The target is a bacterial GrpB family protein.

Target sequence: MKVEVVPHNPNWRSQFENESKQIALAFGENVVTIHHIGSTSIPNIYAKPIIDFLIEVKDITKVDEQSSVMEALGYEVMGEFGIPGRRYFRKEKENIRTHNVHTFGVNSPEIIRHLAFRDYMIAHPEAAQKYSELKRQLAKQYPNDINGYMDGKDSFIKEMEQKALIWRELQQNKHG

Starting minibinder sequence: MTPNERVAYEIGKKVLDARVENPSITLEEAEAELKRLAKEAIEKGYSPLMSEMAIEAFRRAARKHMFLETF

Predicted complex (target, then binder):
Amino acid sequence: MKVEVVPHNPNWRSQFENESKQIALAFGENVVTIHHIGSTSIPNIYAKPIIDFLIEVKDITKVDEQSSVMEALGYEVMGEFGIPGRRYFRKEKENIRTHNVHTFGVNSPEIIRHLAFRDYMIAHPEAAQKYSELKRQLAKQYPNDINGYMDGKDSFIKEMEQKALIWRELQQNKHG
Amino acid sequence: MTPNERVAYEIGKKVLDARVENPSITLEEAEAELKRLAKEAIEKGYSPLMSEMAIEAFRRAARKHMFLETF
């Protein structure tokens, strides 16, 4: 699988916002919040040009009834795809991934994991830049090996996730 | 990690990586492959619970993969 990372594109936020309107219509009153997550949500870093959505819903089991509307938007229905309690949808254009939609019930710990990491990287540009350079180096080393690329990020991501969760708790204590 | 945990991790990751590279592999097919590899490990003397351990390792690998893919 080909691995490409590109400079941050300011239009990714607009693309997220436009697609979010369509997804919100598909899920209706079941939607609580739609978040822009992933590297395209972090300014000034290199990323694969794939828009990632984290959707909080009131009732995850009702999402299955909404799958046909997501298919009408061009999404492939992936179900849990290995994560119990997730509903995963993905969209491709000409066999190239463009959108990933990850849907969880409001109590899922996956929500905080992803938001904390995103917010930490936004608040810490030096960490974000180190990560951006790591991704560029890995994409050069593994241009056709997506699993090699992802494995190469693992140790950095694991460290930053731990820091992000601690930082988020400290932010809440400082303000609370 | 114990030797059983290491083998379960390797089985779970191998099956996840195959699914990442070939998205047409269904969850049912992935679970069948986990069980097949676990049976091979049991025949080599690893834990008789290897099938359950490999499924759980696959789920942990999937959670890690989602994070690595999104960021």

All structures and binding effects described here are computed, not measured.

## Design 1: Arg59

I only have budget for mutations that improve predicted binding. Does changing the binder's arginine 59 to asparagine qualify?

Prediction: It qualifies; binding goes up. Both side chains rest against the target's loop residue Pro84 from the binder's third helix, so the contacts do not explain the gain. This variant becomes the working design, the base for further mutations.

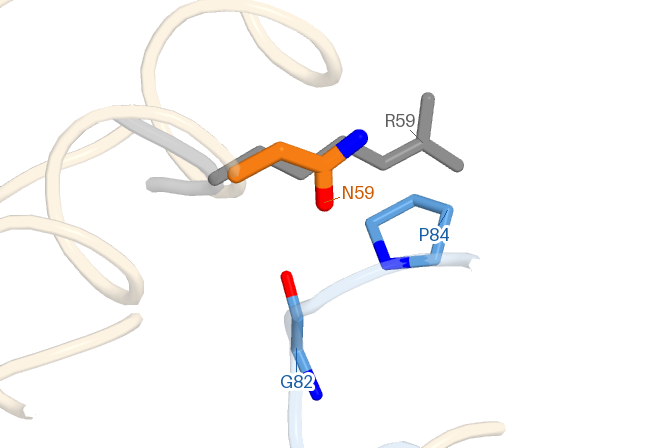
Arginine 59 (gray) to asparagine (orange), with target residues Gly82 and Pro84 in blue. In every panel, a dashed line is a polar contact in that particular model; some don't hold up in repeat predictions, and the text doesn't count them.

## Design 2: Lys64

Does modelled binding get worse or better with lysine 64 to alanine?

Prediction: Worse, most likely. Lys64, in the third helix, lies against the target's Asp154 and forms a salt bridge with it. Alanine makes no lasting contact, and losing the charge pair probably outweighs any relief from repulsion by the target's nearby Lys158. Lys64 stays.

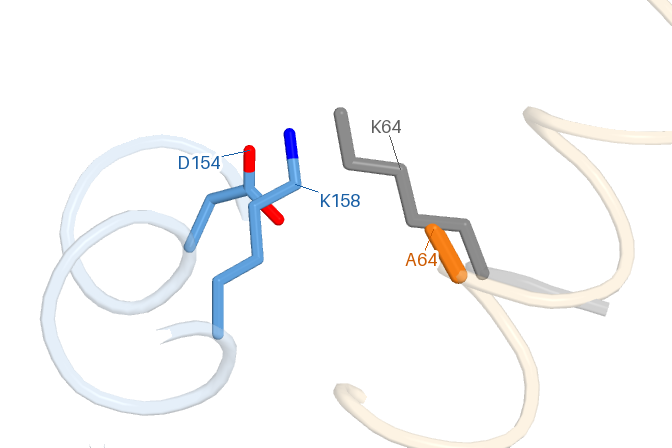
Lysine 64 to alanine, beside target Asp154 and Lys158.

## Design 3: Met66

Would the methionine 66 to lysine variant be expected to bind more weakly than the working design, or more strongly?

Prediction: Much more weakly. Met66 reaches from the third helix to the target's Ile83, His102, Phe104 and His114. The lysine variant cannot be placed reliably on the target, so its contacts are unknown. A charge is plausibly costly among these hydrophobic and aromatic neighbours, and Met66 is kept.

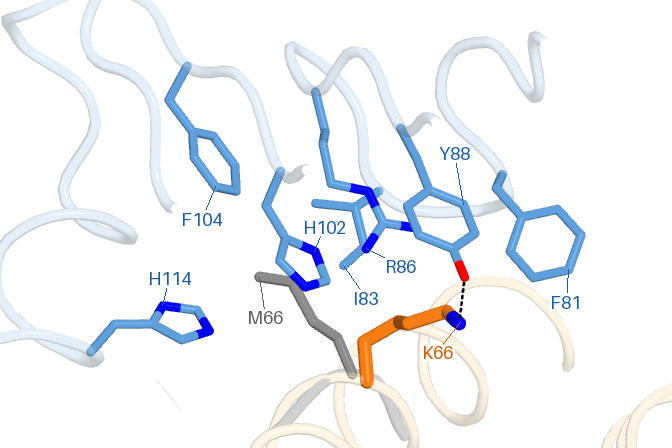
Methionine 66 to lysine, with target residues including Ile83, His102, Phe104 and His114.

## Design 4: Phe67

My budget covers only predicted improvements. Does phenylalanine 67 to leucine qualify?

Prediction: It doesn't; binding is about flat. Phe67, in the third helix, nestles against the target's Arg113, His114, Phe117, Ile157 and Glu161. Leucine reaches all of these except Arg113, which suggests that a hydrophobic side chain can serve here without a ring. The working design retains phenylalanine.

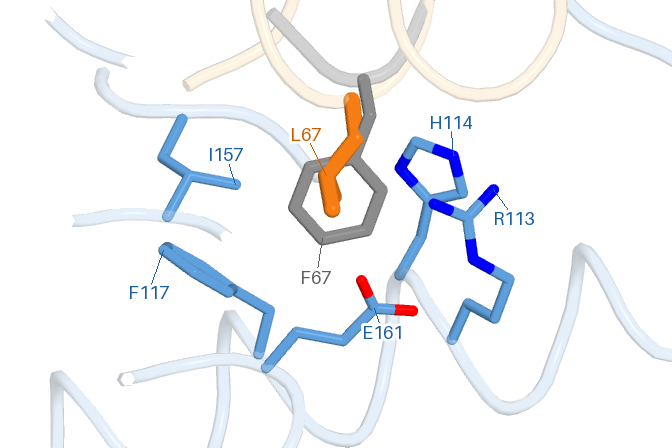
Phenylalanine 67 to leucine, among target Arg113, His114, Phe117, Ile157 and Glu161.

## Design 5: Phe67

Can you tell whether computed binding gets worse or better with phenylalanine 67 to glutamine?

Prediction: Worse, most likely. Glutamine only grazes the target's Arg113, Ile157 and Glu161, and gives up the ring's contacts with His114 and Phe117. Leucine holds on to those at a similar size, so polarity is the likely problem. Phe67 remains.

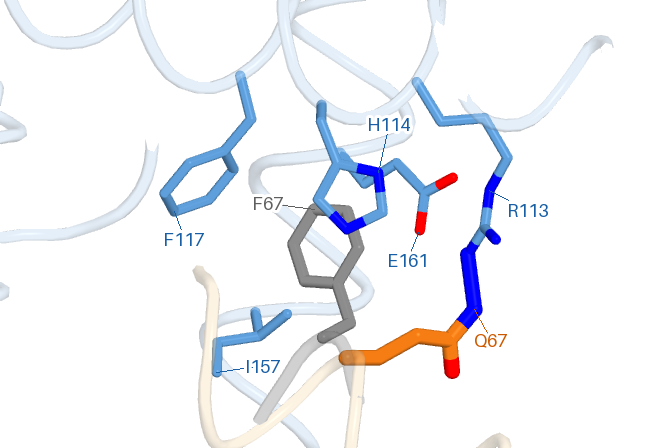
Phenylalanine 67 to glutamine, among target Arg113, His114, Phe117, Ile157 and Glu161.

## Design 6: Phe58

Would phenylalanine 58 to tyrosine make predicted binding weaker or stronger?

Prediction: Much stronger, most likely. Either ring at this third-helix position lies against the target's Gly82, where the lack of a side chain leaves the loop backbone accessible. Tyrosine adds a hydroxyl but shows no new interaction, leaving the large gain unexplained. Tyr58 joins Asn59 in the working design.

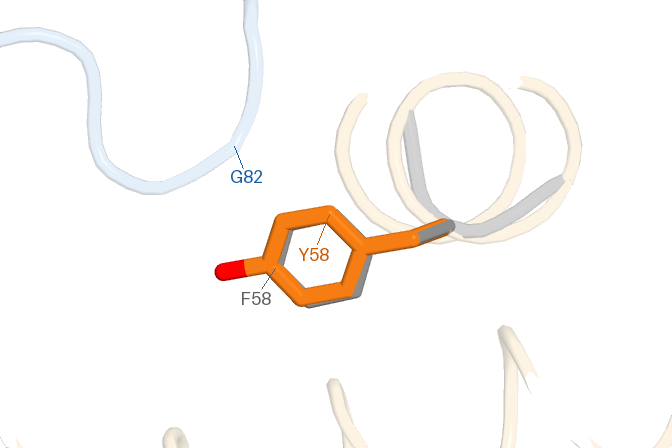
Phenylalanine 58 to tyrosine, next to target Gly82.

## Design 7: Leu68

I can only afford variants expected to bind better. Does leucine 68 to lysine qualify?

Prediction: It doesn't; binding drops sharply. Leu68, late in the third helix, contacts the target's Met150, Lys153, Asp154 and Ile157. Lysine keeps the backbone hydrogen bond to Lys153 but stops packing against it, and adds salt bridges to the target's Asp151 and Asp154. These apparently cannot repay the cost of putting a charge beside the nonpolar Met150 and Ile157. Leu68 stays.

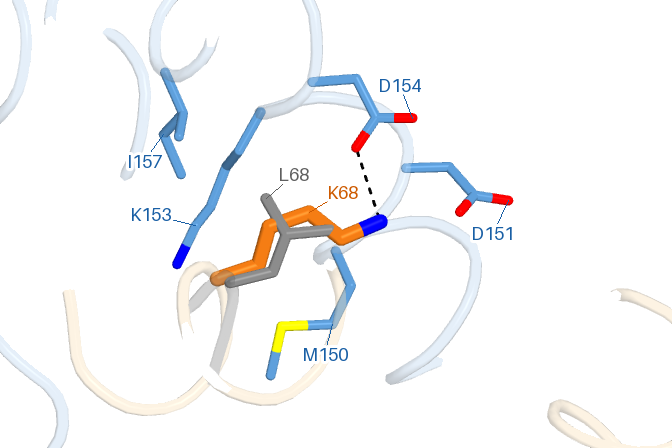
Leucine 68 to lysine, with target Met150, Asp151, Lys153, Asp154 and Ile157.

## Design 8: Tyr58

Does modelled binding get worse or better with tyrosine 58 to glutamate?

Prediction: Worse, most likely. Glutamate hardly reaches the target's Gly82, against which both tyrosine and phenylalanine settle. A broad ring probably covers this stretch of backbone better than a flexible, charged side chain. The working design keeps Tyr58.

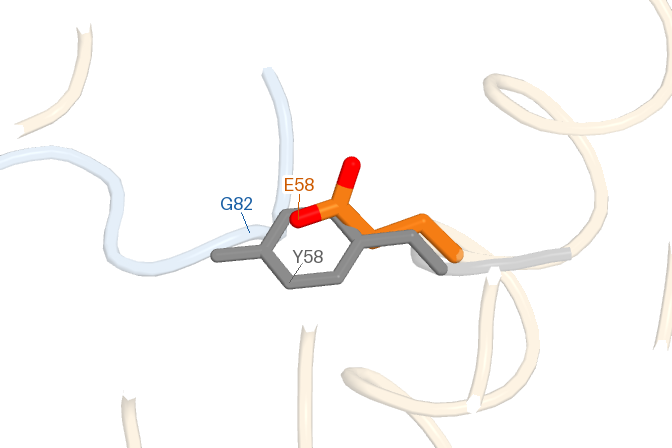
Tyrosine 58 to glutamate, next to target Gly82.

## Design 9: Arg63

Would you expect the arginine 63 to asparagine variant to bind more weakly than the working design, or more strongly?

Prediction: Far more weakly. From the third helix, Arg63 touches the target's Ile83 and Glu110, forming a salt bridge with the latter. Short, neutral asparagine retains only the Ile83 contact, so the lost charge pair is the likely cause. Compare position 59, where the same substitution has no salt bridge to break. Arg63 is retained.

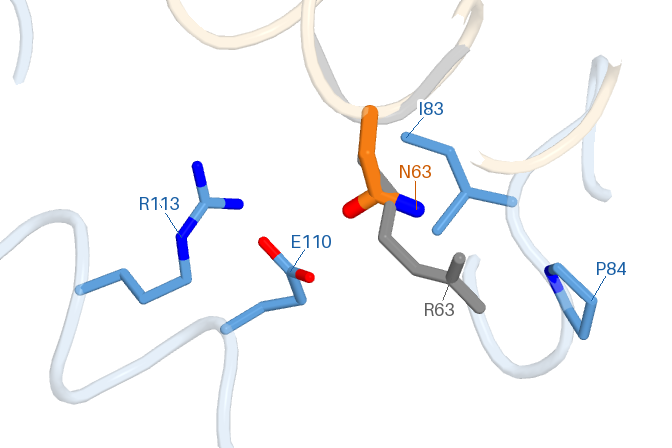
Arginine 63 to asparagine, near target Ile83, Pro84, Glu110 and Arg113.

## Design 10: His65

Only a predicted gain earns a place in my budget. Does histidine 65 to leucine qualify?

Prediction: It doesn't; binding falls steeply. Both residues meet the target's Met150 from the third helix. Elsewhere, binder Glu69 loses its salt bridge to target Arg97, and binder Pro23 parts from target Arg90. Histidine may help seat the binder, though its own contact does not explain the drop. His65 stays.

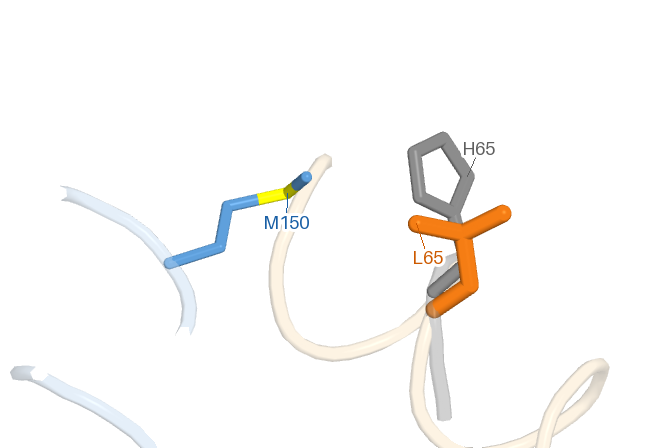
Histidine 65 to leucine, beside target Met150.

## Design 11: Met66

Can you tell whether computed binding gets worse or better with methionine 66 to glutamine?

Prediction: Much worse, most likely. Glutamine still touches the target's Ile83 and His102, but exchanges packing against Phe104 and His114 for a hydrogen bond to His114. The two side chains are similar in length, so this pocket appears to need methionine's nonpolar character. The mutation is set aside.

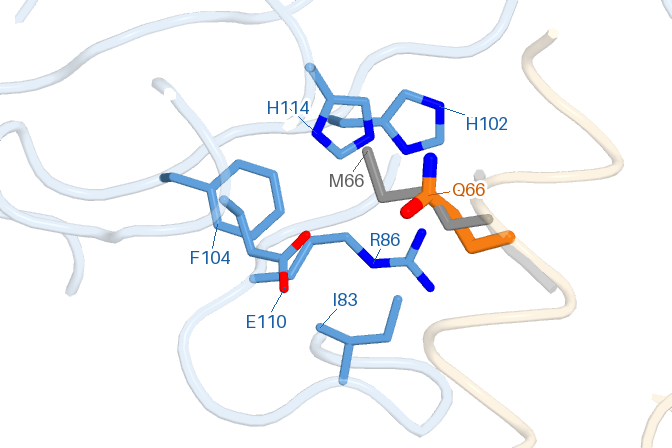
Methionine 66 to glutamine, with target residues including Ile83, His102, Phe104 and His114.

## Design 12: Met66

Would methionine 66 to arginine make predicted binding weaker or stronger?

Prediction: Much weaker, most likely. As with lysine, no dependable bound arrangement emerges, so there are no new contacts to interpret. The results for lysine, glutamine and arginine all fit a pocket that disfavors polar groups in place of methionine. Met66 remains.

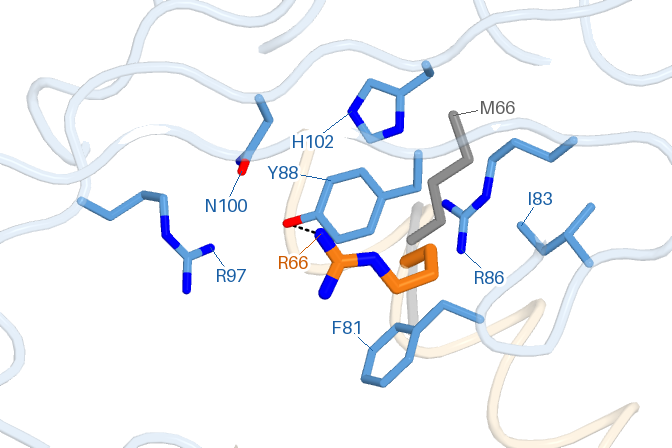
Methionine 66 to arginine, with target residues including Phe81, Ile83, Arg86 and His102.

## Design 13: Thr70

I only have budget for better modelled binding. Does threonine 70 to histidine qualify?

Prediction: It doesn't; binding goes down a long way. At the end of the third helix, Thr70 touches the target's Asp52 and hydrogen-bonds, backbone to backbone, with its Ser39. Histidine preserves these interactions, reaches the target's Ile37, and both packs and hydrogen-bonds with its His102 and His114.

However, among other shifts, binder Tyr58 and Asn59 lose hold of target Gly82 and Pro84. The bulkier residue may gain its local contacts by nudging the helix off that loop. Thr70 is kept.

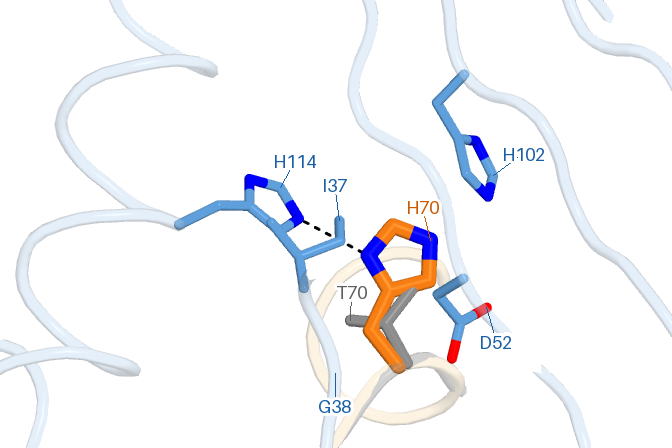
Threonine 70 to histidine, among target Ile37, Gly38, Asp52, His102 and His114.

## Design 14: Phe67

Does expected binding get worse or better with phenylalanine 67 to aspartate?

Prediction: Far worse, most likely. Aspartate forms a salt bridge with the target's Arg113, but forfeits the ring's packing and brings a negative charge close to the target's Glu110 and Glu161. Repulsion on top of lost hydrophobic contact could explain why the penalty is larger than for glutamine. Phe67 stays.

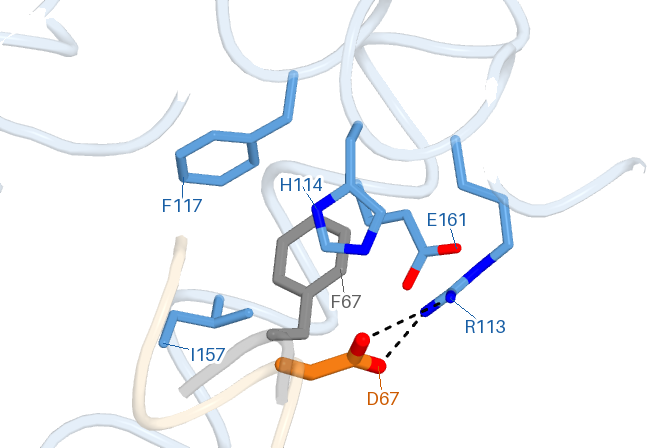
Phenylalanine 67 to aspartate, among target Arg113, His114, Phe117, Ile157 and Glu161.

## Design 15: Ala62

Would the alanine 62 to methionine variant be predicted to bind more weakly than the working design, or more strongly?

Prediction: Much more weakly. Ala62 sits against the target's Gly82, a turn along the third helix from binder Tyr58. Methionine extends this contact to target Phe81, but Tyr58 comes away from Gly82. A small side chain probably lets the helix lie close to the loop, and Ala62 is retained.

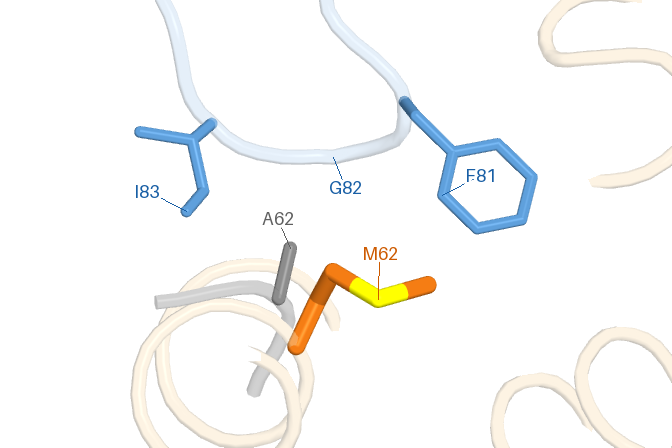
Alanine 62 to methionine, beside target Phe81, Gly82 and Ile83.

## Design 16: Leu27

My budget is reserved for predicted gains. Does leucine 27 to aspartate qualify?

Prediction: It qualifies; binding rises sharply. Leu27, in the binder's second helix, has no persistent contact with the target. Aspartate settles against the target's Gly79 and Glu80 and hydrogen-bonds to the backbone of Glu80 and Phe81. A carboxylate is a good acceptor for backbone NH groups, which probably outweighs having Glu80's negative charge nearby. Asp27 enters the working design.

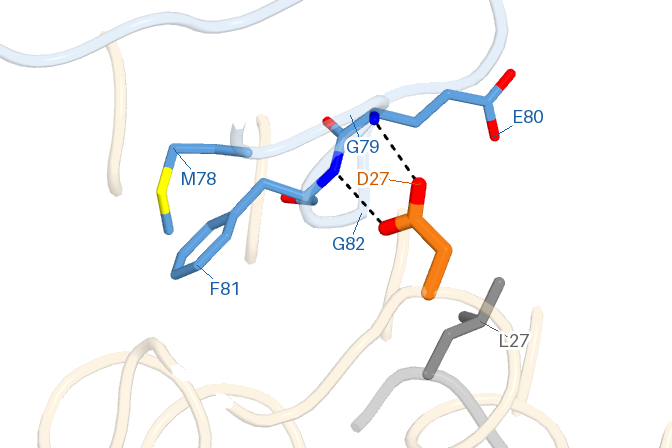
Leucine 27 to aspartate, alongside target Met78, Gly79, Glu80, Phe81 and Gly82.

## What the predictions favor

Design 16 ranks highest in the series, with predicted binding far better than the starting sequence. It combines arginine 59 to asparagine, phenylalanine 58 to tyrosine and leucine 27 to aspartate.

Final sequence: MTPNERVAYEIGKKVLDARVENPSITDEEAEAELKRLAKEAIEKGYSPLMSEMAIEAYNRAARKHMFLETF

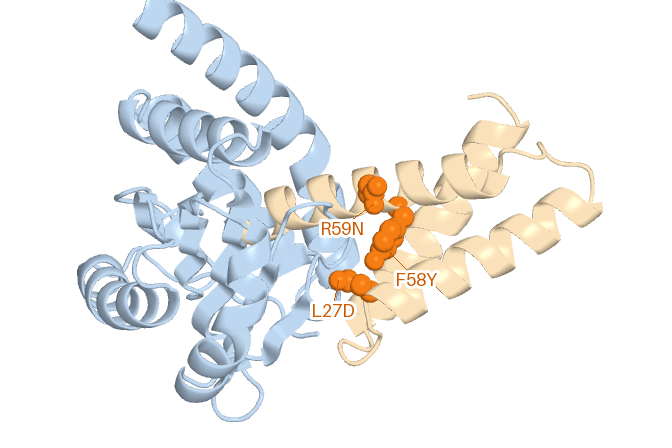
The whole final complex, with the target in pale blue, the binder in pale orange and the side chains that differ from the start as orange spheres.

The binder's third helix carries most of the modelled interface, and the predictions favor a hydrophobic cluster near its end. That means methionine at 66 against the target's Ile83 and Phe104, phenylalanine or leucine at 67 against its Phe117 and Ile157, and leucine at 68 against its Met150 and Ile157. Around this cluster they favor Arg63 and Lys64, paired with target Glu110 and Asp154, and the retention of binder His65 and Thr70. Binder Glu69 pairs with target Arg97, and the terminal Phe71 adds packing and backbone hydrogen bonds, though neither is tested by mutation.

Along the target's stretch from Gly79 to Pro84, the predictions favor a binder with aspartate at 27 to bond with the backbone, tyrosine at 58, asparagine over arginine at 59, and a small alanine at 62.

They disfavor polar or charged side chains at 66 to 68, glutamate at 58, leucine at 65, removal of the salt bridges at 63 and 64, and added bulk at 62 or 70. On this target, a new hydrogen bond or salt bridge is not expected to help when it comes at the expense of existing packing.